# Edits to a nanobody against a Brassica TFIIS/CRSP70 domain protein

The target was the transcription elongation factor TFIIS/CRSP70 N-terminal sub-type domain-containing protein from Brassica, possibly a single domain of it.

Target sequence: MKSWGFYHSSNPKPPERINKRRKNKMKDLIDAAIKSTRSPSGVDRCVDLLIRLKSLSLSVKDILYFSKSIFKLETLRRHRNPKIREVSQSLFTSLLKTLYSQ

Starting nanobody, numbered sequentially rather than by an antibody scheme: QVQLQESGGGLVQAGGSLRLSCAVSGSLFDLLNHGWYRQAPGKQREFVASISDGGSTNYRDSVKGRFTISRDNAKNTVYLQMNSLKPEDTAVYYCNAYALLGALGGFLLEYWGQGTQVTVSS

All structures, and the effect of every edit on binding, were computed predictions rather than measurements.

## L32V and F107L

The first mutant shortened two binder side chains. L32, in CDR1, had only grazed target L64, while F107, in CDR3, had rested against target L96, L99 and Y100. The pair was predicted to leave the nanobody far less able to bind, so the starting design remained the incumbent. No reliable pose emerged. Leucine may have been too small to replace the ring, although L32V could have shared the blame.

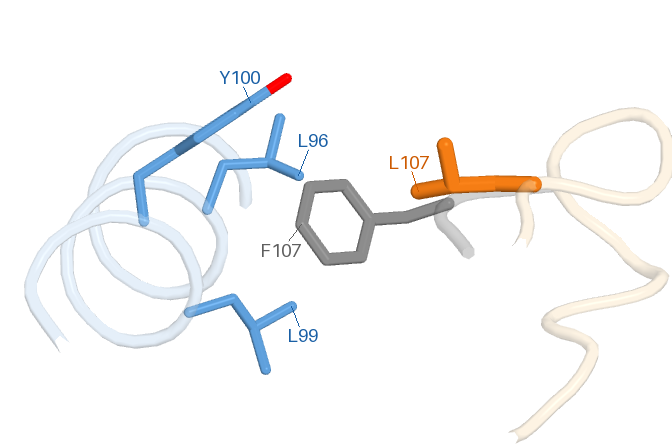
F107L laid onto the incumbent's pose beside target L96, L99 and Y100, with the old side chain gray, the new one orange and the target's residues blue. The close-ups each come from a single predicted structure, whose polar contacts are dashed; only those that persist from model to model count as bonds in the text.

## L28F

Binder L28, in CDR1, lay against target V60, K61 and L64 and was enlarged to phenylalanine. The modelled grip on the target loosened, and the edit was dropped. The ring met the same residues. Elsewhere, the backbone of binder S27 gained a hydrogen bond to target K61 and binder L32 settled on target L64, but binder Y111 lost its hydrogen bond to target Q102. The extra bulk seemed to disturb the interface without reaching new surface itself.

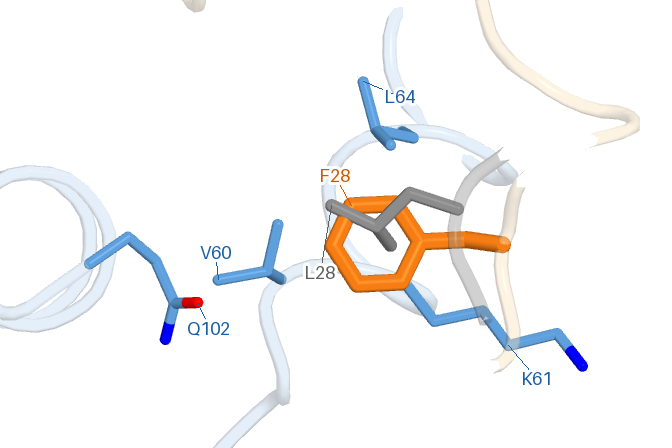
L28F with target V60, K61, L64 and Q102.

## L28D and Y111N

Aspartate replaced binder L28 over target V60, K61 and L64, and asparagine replaced Y111, the CDR3 partner of target Q102. Here the edits lowered predicted binding sharply, and neither was kept. The mutant could not be placed with confidence. Burying a carboxylate against valine and leucine was probably costly despite the nearby lysine, and asparagine may have been too short to reach target Q102.

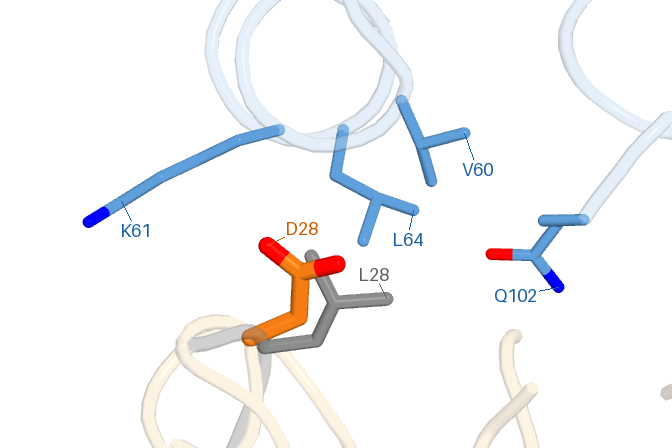
L28D laid onto the incumbent's pose, with target V60, K61, L64 and Q102.

## S27A, L28M and L109F

This mutant altered binder S27, which skimmed target K61; L28, which covered target V60, K61 and L64; and L109, which met target L64 from CDR3. When the edits were tried, binding dropped steeply in the model, and the incumbent stood. There was no dependable pose to explain why. All the new side chains were nonpolar, which suggested that hydrophobicity alone was not enough around target L64.

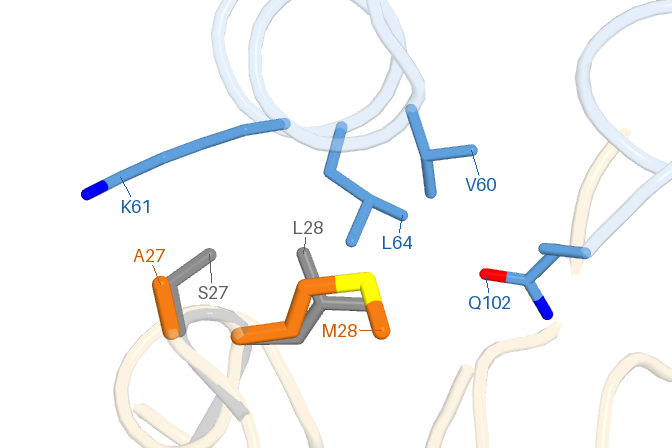
L28M and S27A laid onto the incumbent's pose, with target V60, K61, L64 and Q102.

## L101F and G102P

In CDR3, binder L101 touched target L64 and L99, and its neighbour G102 brushed target F71. Applied together, L101F and G102P were predicted to benefit binding, and the mutant became the incumbent.

F101 kept the leucine's partners and added target I63 and S67, while P102 made no lasting contact. In the shifted pose, binder L32 reached target L64 and binder A103 reached target E74, though binder L28 left target V60. The ring may have better filled the space between helical segments of the target, and proline may have stiffened the loop; their contributions were not separated.

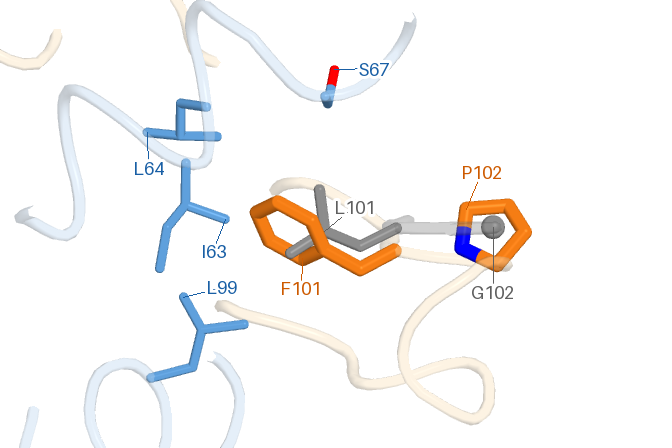
L101F and G102P with target I63, L64, S67 and L99.

## F101N, F107V and L109S

Smaller residues replaced binder F101 (on target I63, L64, S67 and L99), F107 (on target L96, L99 and Y100) and L109 (on target L64). This variant was expected to be much less able to bind and was discarded. Its position on the target was uncertain. Stripping so much nonpolar surface from CDR3 probably left the target's leucines poorly covered.

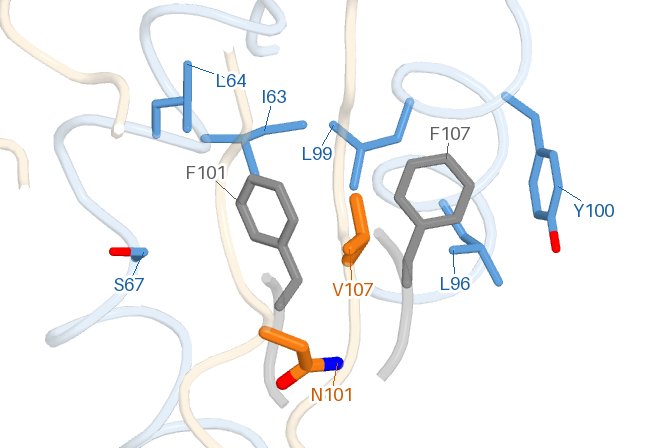
F101N and F107V laid onto the incumbent's pose, with target I63, L64, S67, L96, L99 and Y100.

## L31F and A103W

Aromatic residues replaced binder L31, a CDR1 contact for target K61, L64 and Y65, and A103, a CDR3 contact for target F71 and E74. The computed grip neither tightened nor loosened appreciably, so the incumbent was retained.

F31 kept the same partners, and W103 spread over target S67, I70, F71, E74 and F92. The pose moved, however, parting binder F101 from target S67 and binder L104 from target L95. These losses may have offset the gains, or one edit may have masked the other.

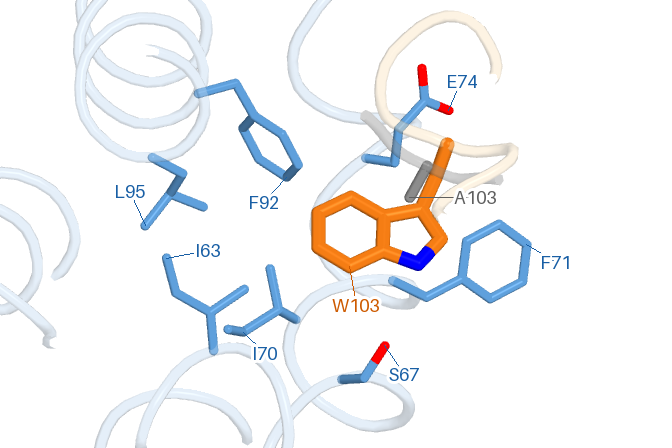
A103W with target I63, S67, I70, F71, E74, F92 and L95.

## A103F

Binder A103, still against target F71 and E74, was next changed to phenylalanine alone. Here the edit raised predicted binding, and it was carried forward.

F103 lay across target S67, I70, F71, E74 and F92, and its backbone formed a hydrogen bond to target R77. The pose adjusted, and binder F101 lost touch with target S67. As a lone edit, A103F could be credited with the gain. Its ring likely filled a partly aromatic patch that alanine's methyl group had left mostly bare.

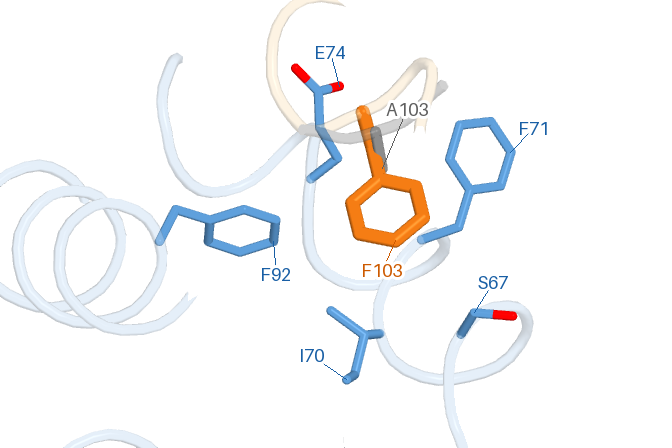
A103F with target S67, I70, F71, E74 and F92.

## S27P, F103E and L109W

Glutamate replaced binder F103 on the patch around target F71. Binder S27, now against target K61, became proline, and L109, against target L64 and Q102, became tryptophan. With these edits, modelled binding fell a long way, and they were rejected. No trustworthy pose was found. A carboxylate would plausibly suit neither the nonpolar patch nor the like charge of target E74, though the other edits could also have hurt.

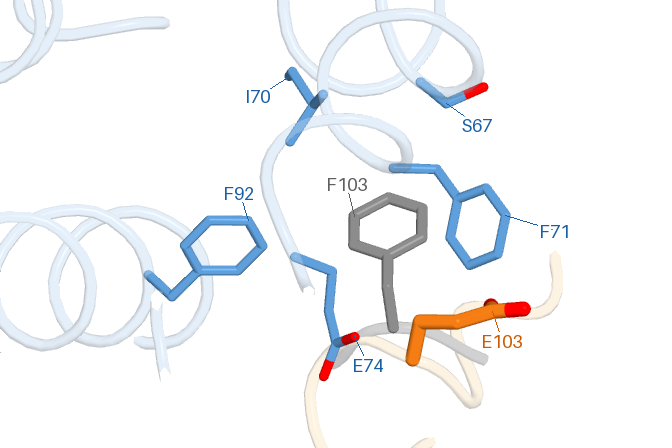
F103E laid onto the incumbent's pose, with target S67, I70, F71, E74 and F92.

## L32D, L109Y and Y111N

These edits affected binder L32 and L109, both on target L64, and Y111, which was hydrogen-bonded to target Q102, a residue that L109 also touched. The combination was predicted to be highly detrimental to binding, and the incumbent was unchanged. The model settled on no clear arrangement. A charge beside target L64 was one likely cost, and the shortening of binder Y111 another.

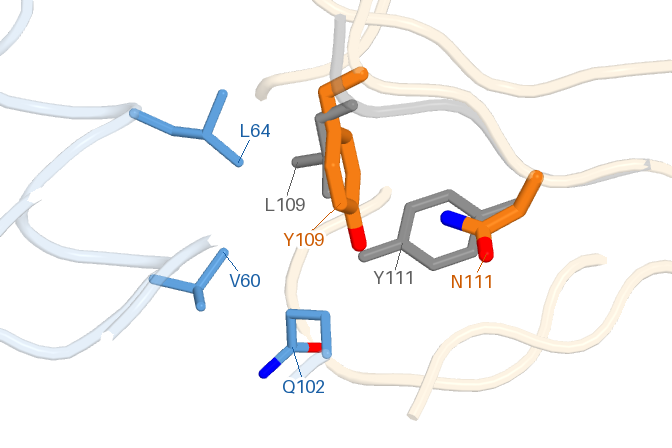
L109Y and Y111N laid onto the incumbent's pose, with target V60, L64 and Q102.

## F101W and F107H

Both edits exchanged one ring for another: binder F101 had contacted target I63, L64 and L99, and F107 had contacted target L96, L99 and Y100. They were predicted to leave the nanobody far less able to bind and were not adopted. No convincing complex resulted. Tryptophan may have been too large for its space, or histidine too polar for a leucine-rich surface.

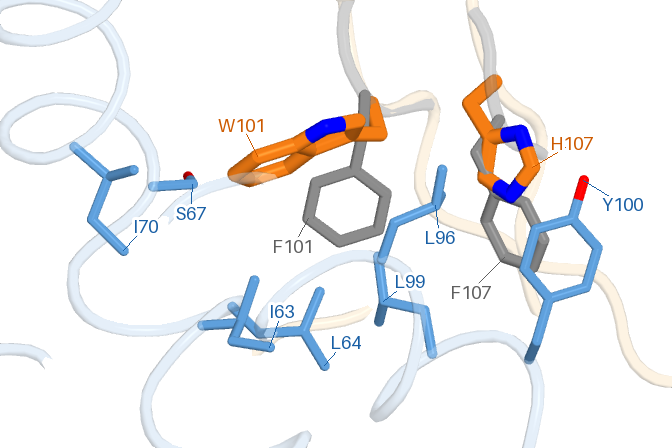
F101W and F107H laid onto the incumbent's pose, with target I63, L64, S67, I70, L96, L99 and Y100.

## S27W

Binder S27, a small CDR1 residue against target K61, became tryptophan. The predicted grip loosened, and serine was retained. W27 reached target P15 and Y65 as well as K61, but the pose shifted, separating binder L31 from target K61 and binder L109 from target Q102. Accommodating the large ring apparently cost more than its new contacts returned.

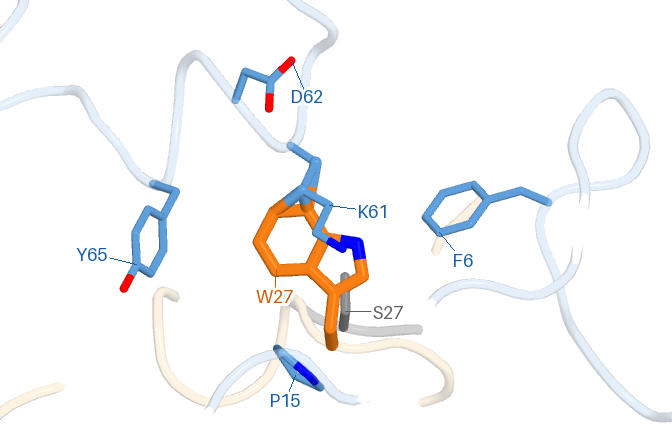
S27W with the old binder laid onto the new pose, beside target F6, P15, K61, D62 and Y65.

## L104I, F107I and L109P

This CDR3 mutant changed binder L104 (on target F92, L95 and L96), F107 (on target L96, L99 and Y100) and L109 (on target L64 and Q102). Here the edits greatly lowered computed binding, and the incumbent stood.

I104 held only target L96, I107 had no stable partner, and P109 merely skimmed the surface. In the altered pose, binder L108 moved onto target L99 and Y100 and binder F101 regained target S67, but binder F103 lost target S67, I70 and the bond to R77. Branching near the backbone and a proline probably reshaped the loop.

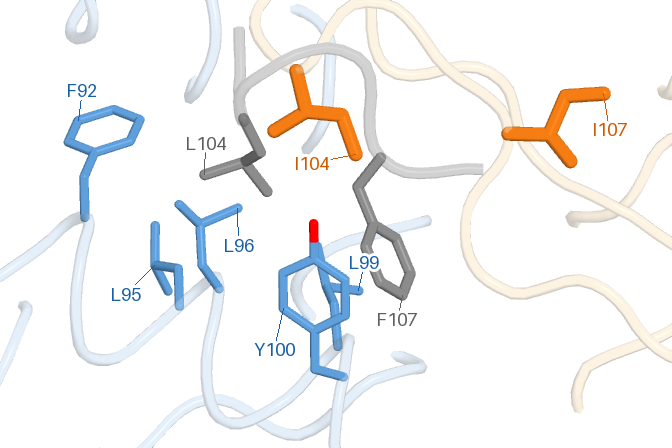
L104I and F107I with target F92, L95, L96, L99 and Y100.

## F103W and Y111R

Tryptophan replaced binder F103 on the patch around target F71, and arginine replaced binder Y111, the hydrogen-bond partner of target Q102. When the pair was tried, binding dropped according to the model, and neither edit was kept.

W103 retained the phenylalanine's contacts and added target I63, L95 and a hydrogen bond to S67. Yet R111 hardly reached target Q102, and the shifted pose drew binder S27 off target K61 and binder L109 off target L64. Losses elsewhere seemed to outweigh the local gain, though either edit could have caused them.

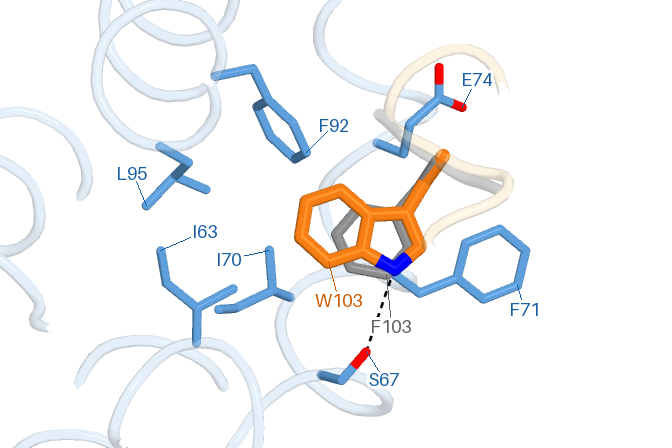
F103W with target I63, S67, I70, F71, E74, F92 and L95.

## S52T and F103G

Binder S52, a CDR2 residue with no consistent target contact, became threonine, while glycine removed the F103 ring from target S67, I70, F71, E74 and F92. These edits were predicted to be detrimental to binding and were set aside.

T52 made no regular contact either, and G103 only brushed target F71, E74 and F92. As the pose changed, binder F101 regained target S67, but binder S27 left target K61, and binder L109 and Y111 left target Q102. The missing ring was the likelier cause.

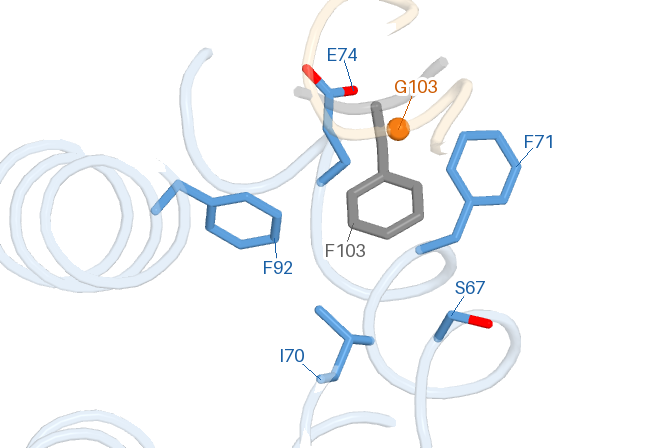
F103G with target S67, I70, F71, E74 and F92.

## S52T, A99R and G105N

S52T recurred alongside two CDR3 edits. Binder A99 had grazed target L64, whereas S52 and G105 had no persistent target partners. The variant was predicted to be better able to bind, and it became the incumbent with all three edits.

R99 lay against target L64 and N105 against target L96, while T52 remained without a partner and binder F103 lost target F92. The longer side chains may have extended coverage of leucines already in use, since even arginine has a nonpolar stem. No single edit could be given the credit.

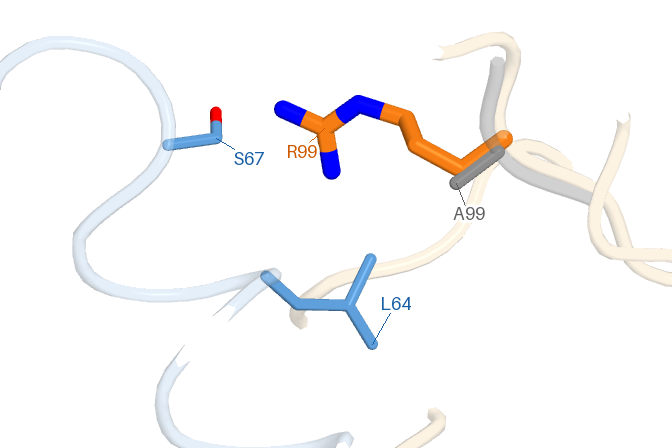
A99R with the old binder laid onto the new pose, beside target L64 and S67.

## S27R, L28I and F103P

In the new incumbent, binder S27 lightly touched target K61, L28 rested on target K61 and L64, and F103 covered target S67, I70, F71 and E74. With arginine, isoleucine and proline in their places, the modelled grip loosened greatly, and the mutant was discarded.

In a shifted pose, R27 brought a positive charge close to target K61, while I28 kept the leucine's partners. P103 made a backbone hydrogen bond to target R77 but gave up target S67 and I70, and binder F101 and L104 moved onto target F71. Charge repulsion and loss of the ring probably both contributed.

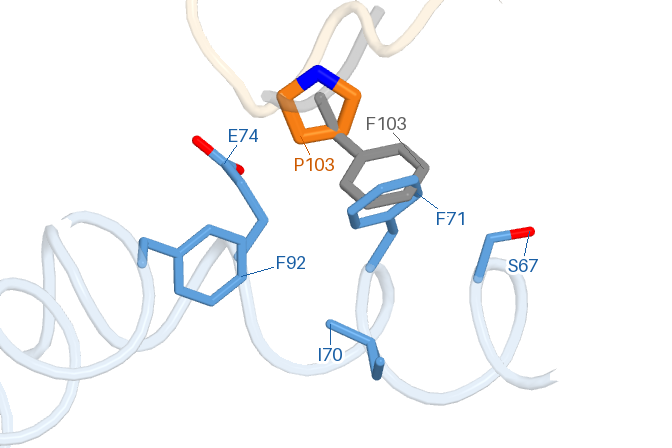
F103P with target S67, I70, F71, E74 and F92.

## F107W

Binder F107, against target L96, L99 and Y100, was enlarged to tryptophan. Here the edit lowered predicted binding, and phenylalanine stayed. W107 kept target L99 and Y100 but lost L96, suggesting that the larger ring could not sit as the smaller one had.

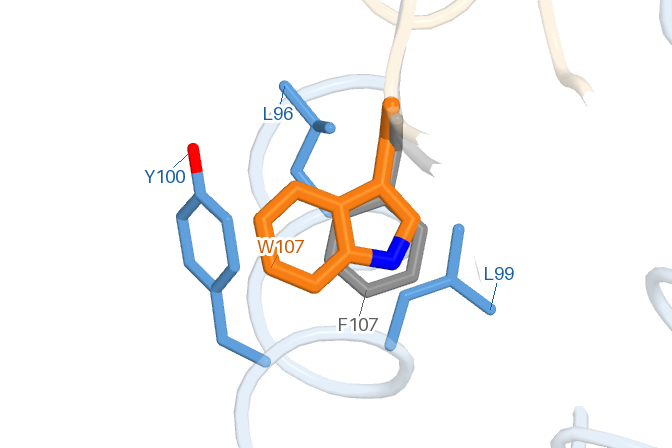
F107W with target L96, L99 and Y100.

## The final design and the target's preferences

The best design carried S52T, A99R, L101F, G102P, A103F and G105N. It was predicted to bind far better than the starting nanobody, with moderate confidence in the modelled interface.

Final sequence: QVQLQESGGGLVQAGGSLRLSCAVSGSLFDLLNHGWYRQAPGKQREFVASITDGGSTNYRDSVKGRFTISRDNAKNTVYLQMNSLKPEDTAVYYCNAYRLFPFLNGFLLEYWGQGTQVTVSS

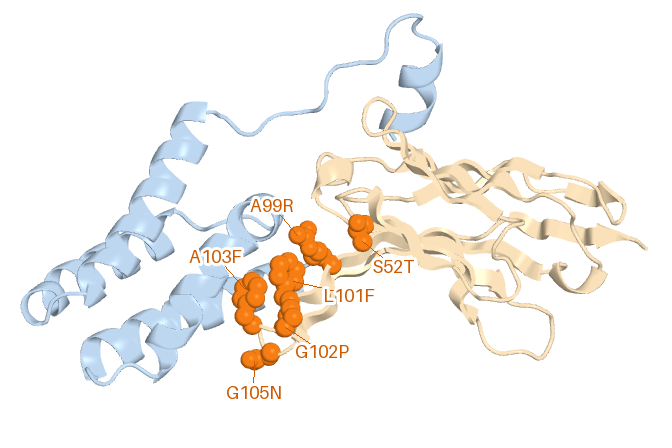
The whole final complex, with the target pale blue, the binder pale orange and the side chains that differ from the start as orange spheres.

The predictions favored a binder that covered a largely nonpolar, helical surface with closely fitted side chains. Target L64 was central, surrounded by binder L28, L31 and L32 from CDR1 and R99, F101 and L109 from CDR3. Binder F103 covered the patch around target I70 and F71. Binder L104, N105 and F107 followed the target helix from F92 to Y100, and binder F101 bridged target L64 and L99.

Phenylalanine was the preferred residue at binder positions 103 and 107, and leucine at 28, each supported by a single-edit comparison. Evidence for F101, P102, R99 and N105, and for keeping leucine at 32, 104 and 109, came only from combined edits and was less direct.

The predictions disfavored extra bulk at binder positions 27, 28 and 107, and no mutant with tryptophan at 103 improved on its incumbent, despite wider contact. Mutants also fared poorly when they shrank the CDR3 rings, put acidic residues at binder positions 28, 32 or 103, or set a positive charge beside target K61, although other edits accompanied each of these. Overall, the predictions favored keeping the CDR1 leucines and filling out CDR3 with side chains that fitted the surface without displacing much of the existing interface.